Engineer: The target is a NIPSNAP family protein from Streptomyces sp. TS71-3: MRMITCVVQYVIDPAKIESFERFGHRWMELVDRHGGTHHGYFLPSEGASDRALALFSFPSLAAYEEYRALFGRDPEFIEADRIRDESGCVLRYERTFMRPLLPDRP

The starting antibody Fv, numbered sequentially along each chain, is: VH: EVKLLESGGGLVKPGGSLKLSCTASGITLSKNFLSWVRQIPEKRLEWVASITVRATTSYPDSVAGRFTISRDNVRNILYLQMSSLRSEDTALYYCARGALLGYWGQGTLVTVSS VL: DIVMTQAAFSNPVTLGTSASISCRSTKSLLYSDDLTLLYWYLQKPGQSPQLLIYQLYNRYSGVPNRFSSSGSGTDFTLRISRVEAEDVGVYYCAQLGFNPDTFGGGTKLEIK

Predicted complex (target, then binder):
Amino acid sequence: MRMITCVVQYVIDPAKIESFERFGHRWMELVDRHGGTHHGYFLPSEGASDRALALFSFPSLAAYEEYRALFGRDPEFIEADRIRDESGCVLRYERTFMRPLLPDRP
Amino acid sequence: EVKLLESGGGLVKPGGSLKLSCTASGITLSKNFLSWVRQIPEKRLEWVASITVRATTSYPDSVAGRFTISRDNVRNILYLQMSSLRSEDTALYYCARGALLGYWGQGTLVTVSS
Amino acid sequence: DIVMTQAAFSNPVTLGTSASISCRSTKSLLYSDDLTLLYWYLQKPGQSPQLLIYQLYNRYSGVPNRFSSSGSGTDFTLRISRVEAEDVGVYYCAQLGFNPDTFGGGTKLEIK
Repeated sequence: MRMITCVVQYVIDPAKIESFERFGHRWMELVDRHGGTHHGYFLPSEGASDRALALFSFPSLAAYEEYRALFGRDPEFIEADRIRDESGCVLRYERTFMRPLLPDRP
Repeated sequence: EVKLLESGGGLVKPGGSLKLSCTASGITLSKNFLSWVRQIPEKRLEWVASITVRATTSYPDSVAGRFTISRDNVRNILYLQMSSLRSEDTALYYCARGALLGYWGQGTLVTVSS
Repeated sequence: DIVMTQAAFSNPVTLGTSASISCRSTKSLLYSDDLTLLYWYLQKPGQSPQLLIYQLYNRYSGVPNRFSSSGSGTDFTLRISRVEAEDVGVYYCAQLGFNPDTFGGGTKLEIK
């Protein structure tokens, strides 16, 4: 079965980077706990101060659907959403699904 | 594939107690959001309990304090302990898997009658 | 509690034509910008409910693309294009997440 990778491109409020980091840490735990593999959050360094990226994968679309179903329902997901929503750290985001092409690794 | 099977229903008098079981194959219940939903014959569906992966439980006011959802992770069984039963609790009781309620059993009938 | 309201019956439809089923909620089901917590289920005669649509727009795995759902924060419609005989049953809308979870009363789809 084909693995899928979810790519989330964020526009963030740079003044609220610490809240975005807390949101990202919580979300990495949730993805790993619920059948996915989180590849990390990538934060501004040089260039635009307001762009961030997150990547995570699921072994199938069905696994992604099970994970997505927890949004708005599972208390830990709701708490993670509150970090984002109460701080206003995320101004907008785009979610794209991609097929990974990864290098061979030992 | 996922299969859910409810059991433990039957006839009980008002004020009585009953414990429903839901056995599962094809999934590990401790890794799933789980619910009990009841259907009054021919009509309404009513949510009665949920338990999260982290074992947080929730209930509507209509059954809070009388019903308890739990699971046995070793035996892979979901339970609904019902007490102080009333005639309005008469229904077909389903267990359902997932936060979408995507998999449902066949249901077990509970009849509360004098 | 959020009350979900449906008419008990749809107008009978001819096979191969389209049908629409309406649902209304007493409060908005919008949880976030892109997430509305509305669900559609079908209960065929003698069967358990089966999920058709989750979170307003998404067809569940295995559901034919002739099923679609649309709506705003409180007014929702399930549309079935090219109705088939196996589509007969009772259609329930539900909101799951604005505790307590609540279901509509169901709308029976009939073929004439």

Analyst: All structures and binding effects here are computed predictions, not laboratory measurements.

Engineer: Does VL Tyr31 to Met damage binding?

Analyst: It does; predicted binding suffers. This CDR-L1 tyrosine rests against the target's Gly72 and Asp81 and hydrogen-bonds to Asp81. Methionine has no hydroxyl to offer, though the mutant's placement is too uncertain to show its contacts.

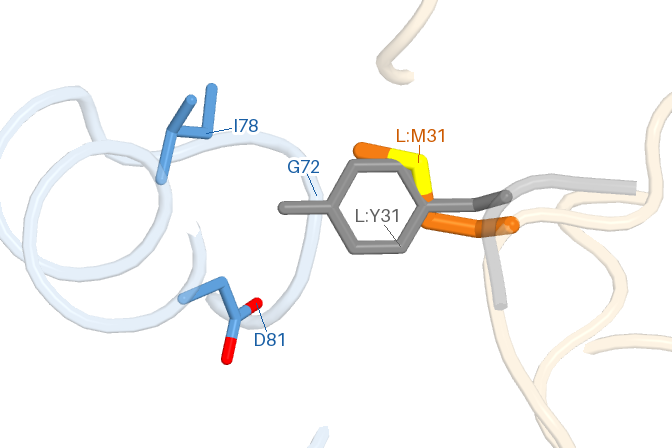
VL Tyr31 to Met near target Gly72, Ile78 and Asp81, with the old side chain gray, the new orange and target residues blue. Each close-up shows one of several predicted models, with close polar atoms joined by dashes; the text goes by what most predictions agree on, which may be fewer bonds.

Engineer: How does VL Gln55 to Trp with VL Leu96 to Thr rank against the baseline?

Analyst: Far below it in predicted binding. The glutamine hydrogen-bonds to the backbone of target Arg68, and the leucine lies against target Arg73. No reliable pose emerges, and either change could be responsible.

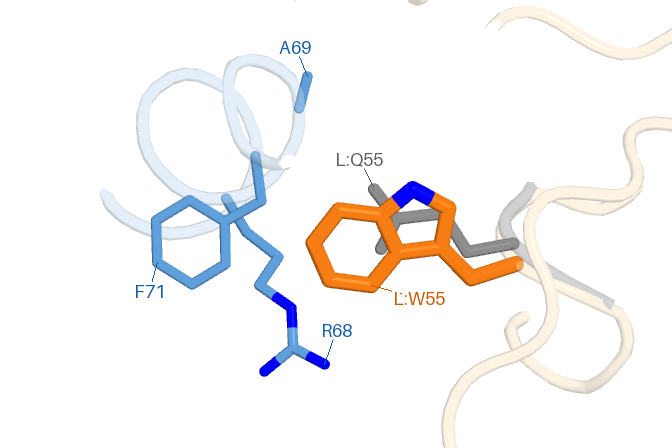
VL Gln55 to Trp, overlaid on the earlier pose, near target Arg68, Ala69 and Phe71.

Engineer: What do VL Asp33 to Trp and VL Tyr54 to Trp do to affinity?

Analyst: They raise predicted affinity, and both enter the baseline. The CDR-L1 aspartate has no lasting contact, whereas tryptophan covers target Arg84, Val90, Arg92 and Tyr93 and hydrogen-bonds to Asp85. Neighbouring VL Ser32 gains a bond to target Arg84. In the framework, VL Trp54 touches target Glu65 and Arg68, though the bonds to Glu65 from VL Tyr54 and VL Ser61 disappear. The added aromatic contact plausibly outweighs that loss, but the credit is shared.

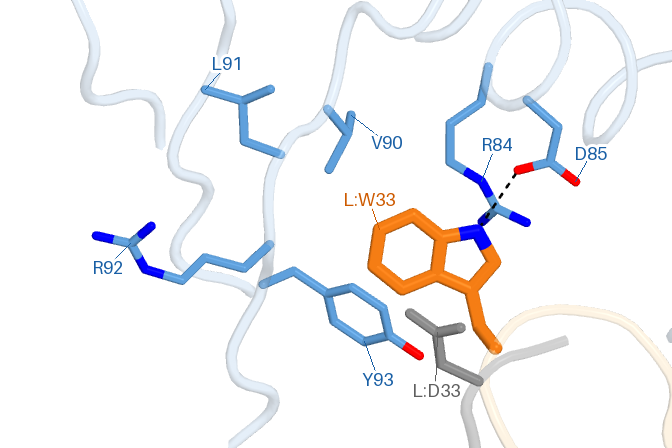
VL Asp33 to Trp near target Arg84, Asp85, Val90, Arg92 and Tyr93.

Engineer: Do VH Phe33 to Tyr and VH Arg54 to Tyr hurt binding?

Analyst: Yes, predicted binding weakens. VH Tyr33 gains a hydrogen bond to target Arg73 but loses phenylalanine's contact with Leu70. VH Tyr54 bonds to target His34 and ends a repulsion with Arg33, but gives up a salt bridge to Glu76. VH Val53 also leaves target His34. The new bonds apparently don't compensate.

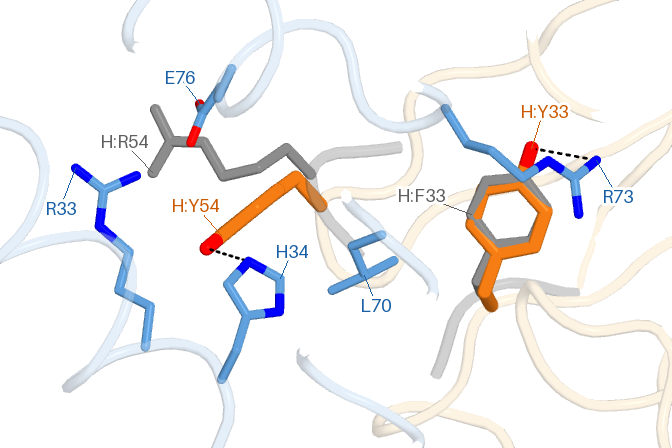
VH Arg54 to Tyr and VH Phe33 to Tyr near target Arg33, His34, Leu70, Arg73 and Glu76.

Engineer: Where does VH Ala99 to Ser with VH Leu100 to Ile rank?

Analyst: About level in predicted binding, so the baseline stays. In CDR-H3, serine keeps the backbone bond to target Arg73 and adds one to Ala69's backbone, while isoleucine touches Ala69 as leucine does. Losses elsewhere, including VL Ser32's bond, may offset the gain.

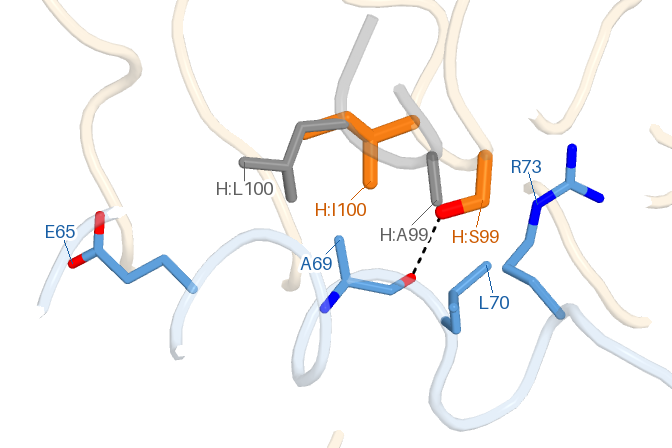
VH Ala99 to Ser and VH Leu100 to Ile near target Glu65, Ala69, Leu70 and Arg73.

Engineer: How do VH Phe33 to Asp and VH Gly98 to Tyr affect affinity?

Analyst: They reduce it in the prediction. Aspartate gives up the ring's contacts with target Leu70 and Arg73 and puts negative charge beside Asp74. Tyrosine reaches target Arg73, where glycine only grazes Glu66. Either change could contribute.

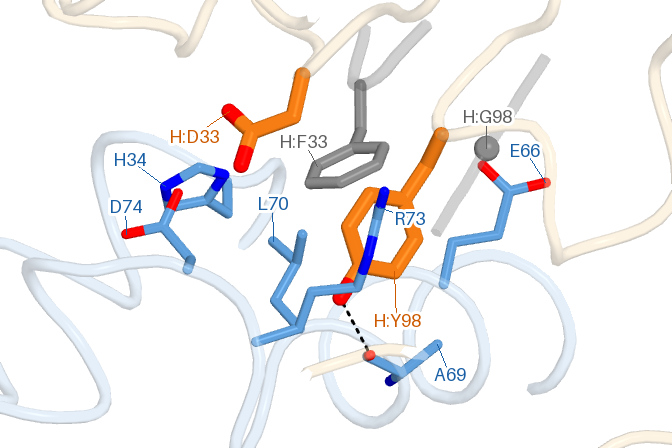
VH Phe33 to Asp and VH Gly98 to Tyr near target Glu66, Leu70, Arg73 and Asp74.

Engineer: Does VL Tyr60 to His harm binding?

Analyst: No, predicted binding is about stable, and the baseline keeps tyrosine. This CDR-L2 position seems peripheral: tyrosine makes no consistent contact, and histidine only brushes target Glu65.

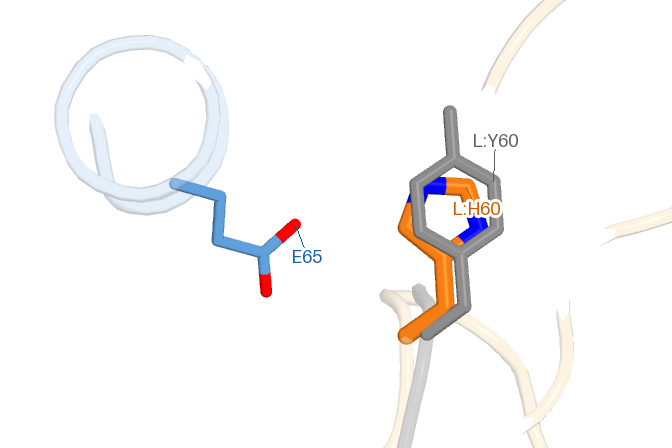
VL Tyr60 to His near target Glu65.

Engineer: How does VH Thr52 to Ser with VL Tyr31 to Val compare with the baseline?

Analyst: Predicted binding falls far below it, with no trustworthy pose. The threonine only skims target Asp74 and Pro75. Valine cannot supply tyrosine's bond to target Asp81, making it the likelier cause, though this mutant doesn't separate them.

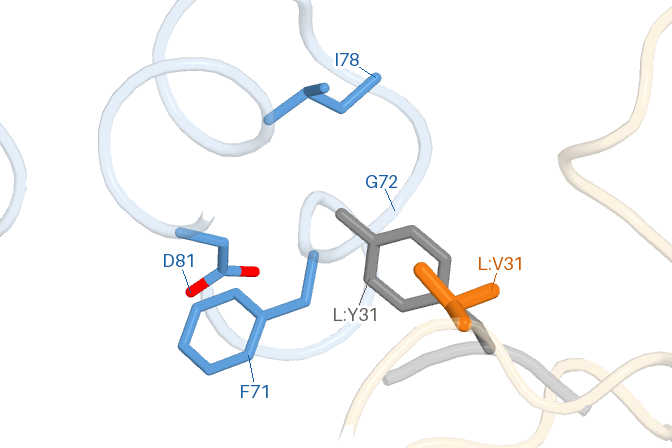
VL Tyr31 to Val near target Phe71, Gly72, Ile78 and Asp81.

Engineer: What happens to affinity with VH Thr52 to Gly and VL Leu37 to Val?

Analyst: It is predicted to drop. Glycine loses the light touch on target Asp74 and Pro75, and valine loses leucine's contact with Gly72. Both replacements are probably too short to reach.

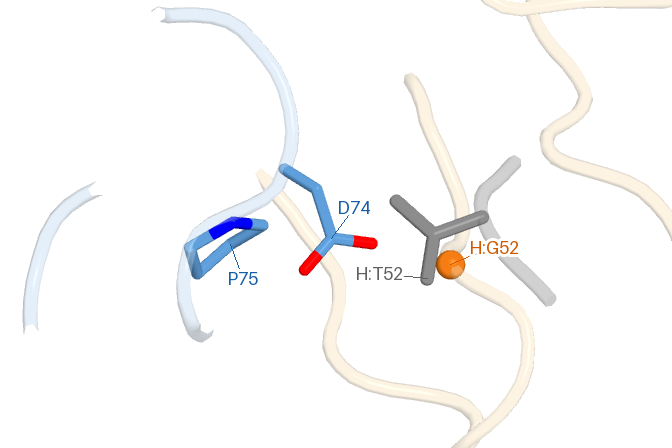
VH Thr52 to Gly near target Asp74 and Pro75.

Engineer: Is VH Gly98 to Lys damaging?

Analyst: It is; modelled binding suffers. Lysine lies against target Arg73 and makes a backbone hydrogen bond to it, but brings two positive charges together. VL Ser32 also loses its bond to target Arg84. With the tyrosine mutant also weaker, this position may have little room for a side chain.

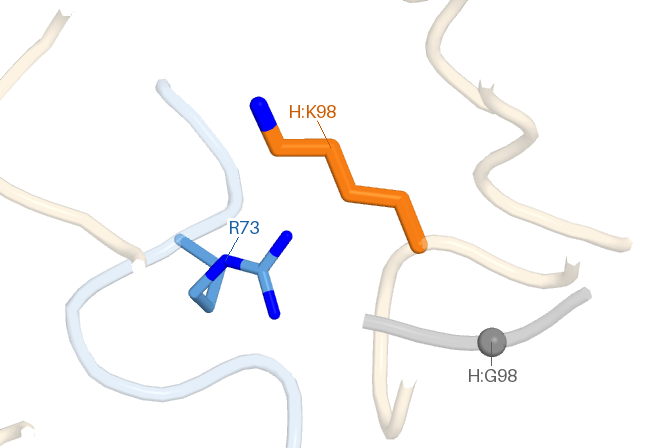
VH Gly98 to Lys near target Arg73, with the old binder overlaid on the new pose.

Engineer: Where does VL Asp34 to Gly with VL Asn99 to His stand?

Analyst: Above the baseline in predicted binding, so both are carried forward. Neither position, in CDR-L1 and CDR-L3 respectively, holds a contact with the target before or after, so contacts don't explain the gain.

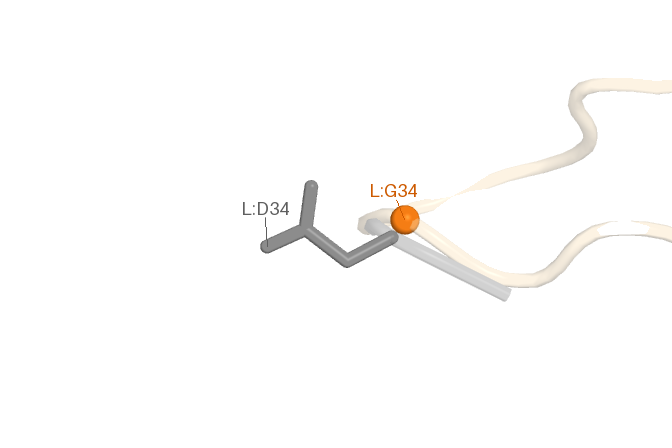
VL Asp34 to Gly, with no target residue close enough to draw.

Engineer: What does VL Tyr31 to Val alone do to affinity?

Analyst: It sharply reduces predicted affinity. Valine loses the hold on target Gly72 and Asp81, and VL Gln55 loses its bond to the backbone of target Arg68. Methionine also fares poorly here, suggesting that the ring and hydroxyl help anchor the interface.

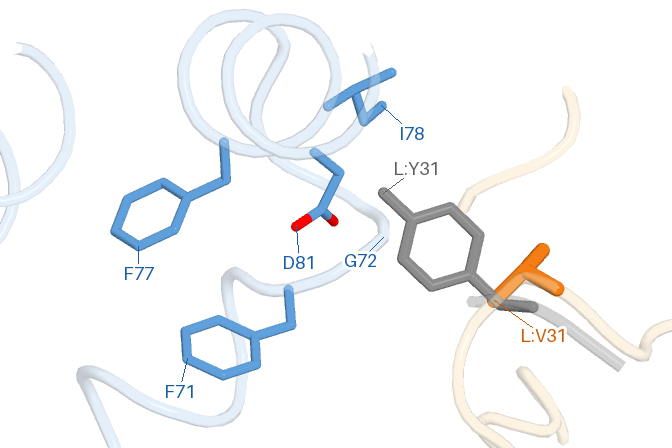
VL Tyr31 to Val near target Phe71, Gly72, Phe77 and Asp81.

Engineer: Do VH Gly98 to Pro and VH Leu100 to Trp impair binding?

Analyst: Yes, severely, according to the prediction. The original residues sit by target Glu66 and Ala69, but the mutant cannot be placed reliably. Proline could distort CDR-H3, or tryptophan could crowd the target helix.

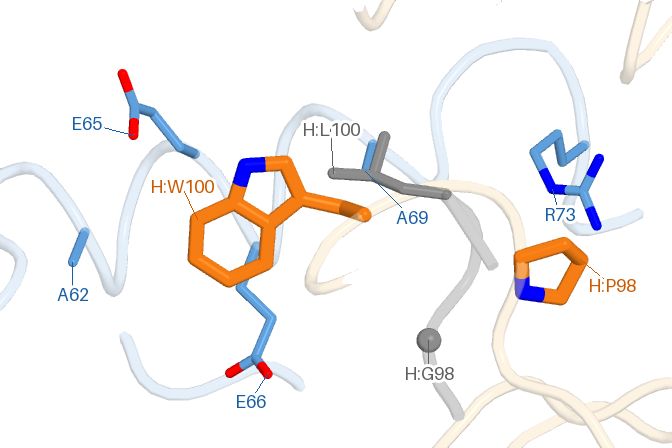
VH Leu100 to Trp and VH Gly98 to Pro near target Glu65, Glu66, Ala69 and Arg73.

Engineer: How does VH Arg54 to Trp with VL Trp33 to Arg rank?

Analyst: Below the baseline in predicted binding. VH Trp54 spreads onto target Glu29, Leu30 and His34 but forfeits the Glu76 salt bridge. VL Arg33 pairs with target Asp81, yet sits near the positive Arg84 and Arg95 and abandons Asp85, Val90, Arg92 and Tyr93. Either trade could be costly.

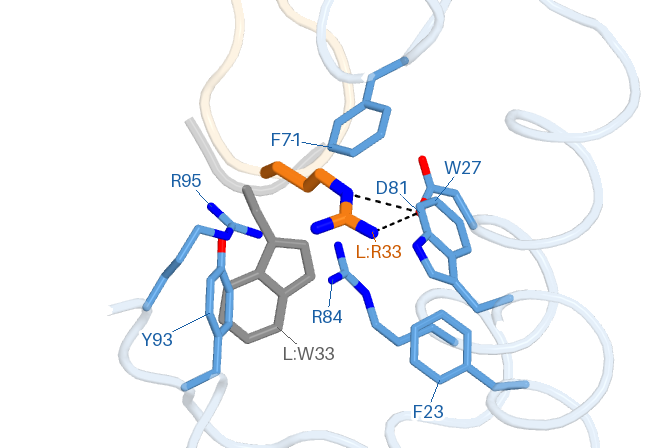
VL Trp33 to Arg near target Phe71, Asp81, Arg84, Tyr93 and Arg95.

Engineer: What is the effect on affinity of VH Arg54 to Tyr with VL Tyr31 to Glu?

Analyst: A large predicted reduction. VH Tyr54 hydrogen-bonds to target Arg33 but cannot form the Glu76 salt bridge. Glutamate replaces the bond to target Asp81 with a likely repulsion. VL Trp33 also shifts from target Asp85, Val90 and Arg92 toward Trp27 and Phe71.

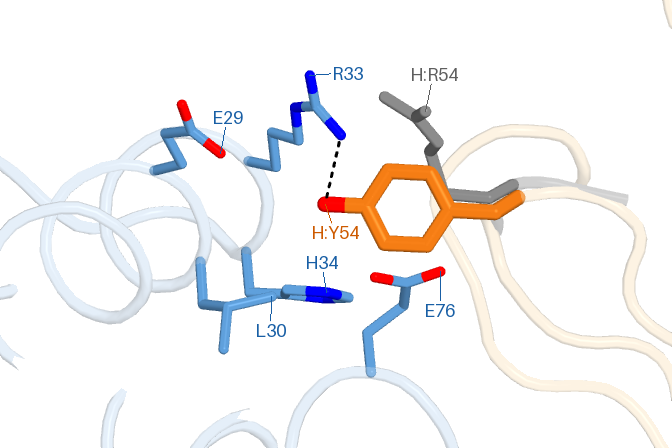
VH Arg54 to Tyr near target Arg33, His34 and Glu76.

Engineer: Does VH Leu100 to Met damage binding?

Analyst: It doesn't; predicted binding improves, and methionine joins the baseline. Leucine touches only target Ala69, while methionine also reaches Glu65 and Glu66, and VL Trp54 gains contact with Ala69. A slim, flexible chain seems to fit this helix better than the branched or bulky alternatives.

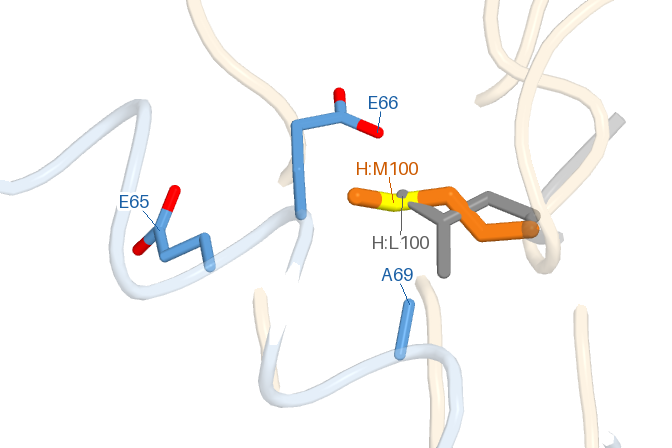
VH Leu100 to Met near target Glu65, Glu66 and Ala69.

Engineer: Where does VH Phe33 to Asp with VH Arg97 to His fall?

Analyst: Far below the baseline in predicted binding. Aspartate again trades contact with target Leu70 and Arg73 for like charge near Asp74. Histidine, shorter and mostly neutral, loses arginine's salt bridge to target Glu66. VL Trp33 shifts as well, so no single loss can be blamed.

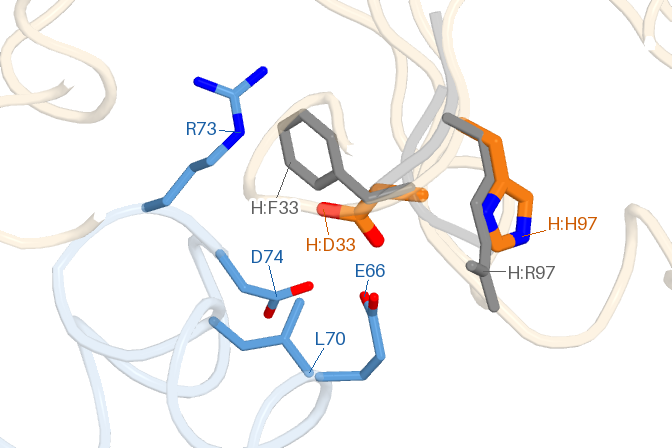
VH Phe33 to Asp and VH Arg97 to His near target Glu66, Leu70, Arg73 and Asp74.

Engineer: What do VH Arg54 to Tyr and VL Leu37 to Phe do to affinity?

Analyst: They greatly lower predicted affinity. Tyrosine adds contact with target Leu30 and His34, and phenylalanine adds Phe71 while keeping Gly72. The Glu76 salt bridge is lost, as in every VH Arg54 replacement, though none comes alone. Contacts don't readily explain so large a drop.

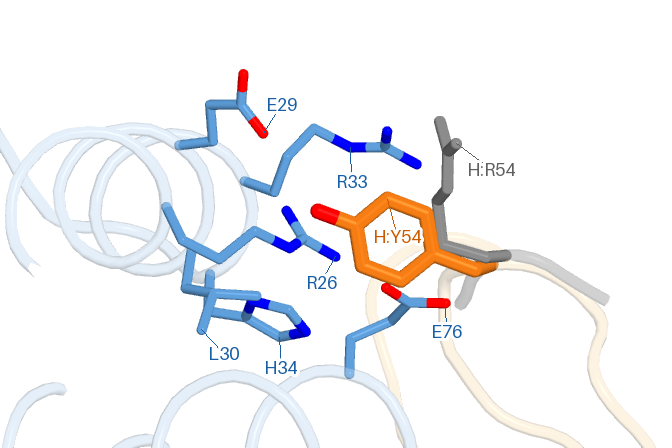
VH Arg54 to Tyr near target Leu30, Arg33, His34 and Glu76.

Engineer: Which design is best overall?

Analyst: The one combining VL Asp33 to Trp, VL Asp34 to Gly, VL Tyr54 to Trp, VL Asn99 to His and VH Leu100 to Met. It has a confident modelled interface and far better predicted binding than the start.

Its sequence is: VH: EVKLLESGGGLVKPGGSLKLSCTASGITLSKNFLSWVRQIPEKRLEWVASITVRATTSYPDSVAGRFTISRDNVRNILYLQMSSLRSEDTALYYCARGAMLGYWGQGTLVTVSS VL: DIVMTQAAFSNPVTLGTSASISCRSTKSLLYSWGLTLLYWYLQKPGQSPQLLIWQLYNRYSGVPNRFSSSGSGTDFTLRISRVEAEDVGVYYCAQLGFHPDTFGGGTKLEIK

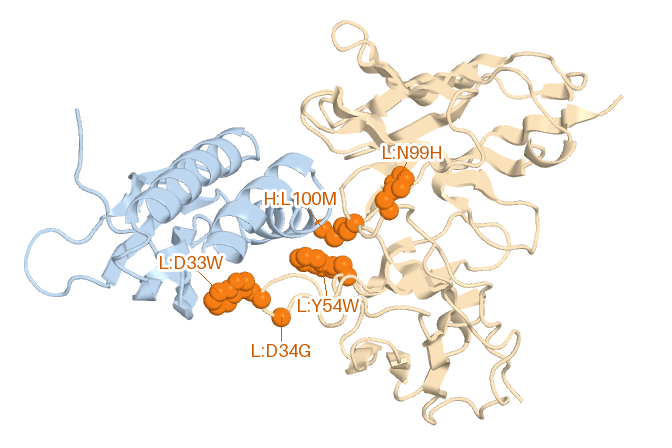
The final complex, with the target pale blue, the binder pale orange and changed side chains as orange spheres.

Engineer: What does this target want from a binder?

Analyst: The predictions most clearly favor tyrosine at VL 31 for target Asp81, methionine at VH 100 along the Glu65 to Ala69 helix, and glycine at VH 98. As a pair, tryptophans suit VL 33, over target Arg84 and the nearby strand, and VL 54, against the helix.

On evidence from combined changes, they favor keeping VH Arg54 and VH Arg97 for target Glu76 and Glu66, VH Phe33 and VL Leu96 against target Arg73, VL Leu37 by target Gly72, and VL Gln55 for the target's backbone. VL Asp101 also pairs with target Arg73 but is never varied.

They disfavor acids beside target Asp74 or Asp81, added positive charge beside target Arg73 or Arg84, and giving up a salt bridge for broader aromatic contact.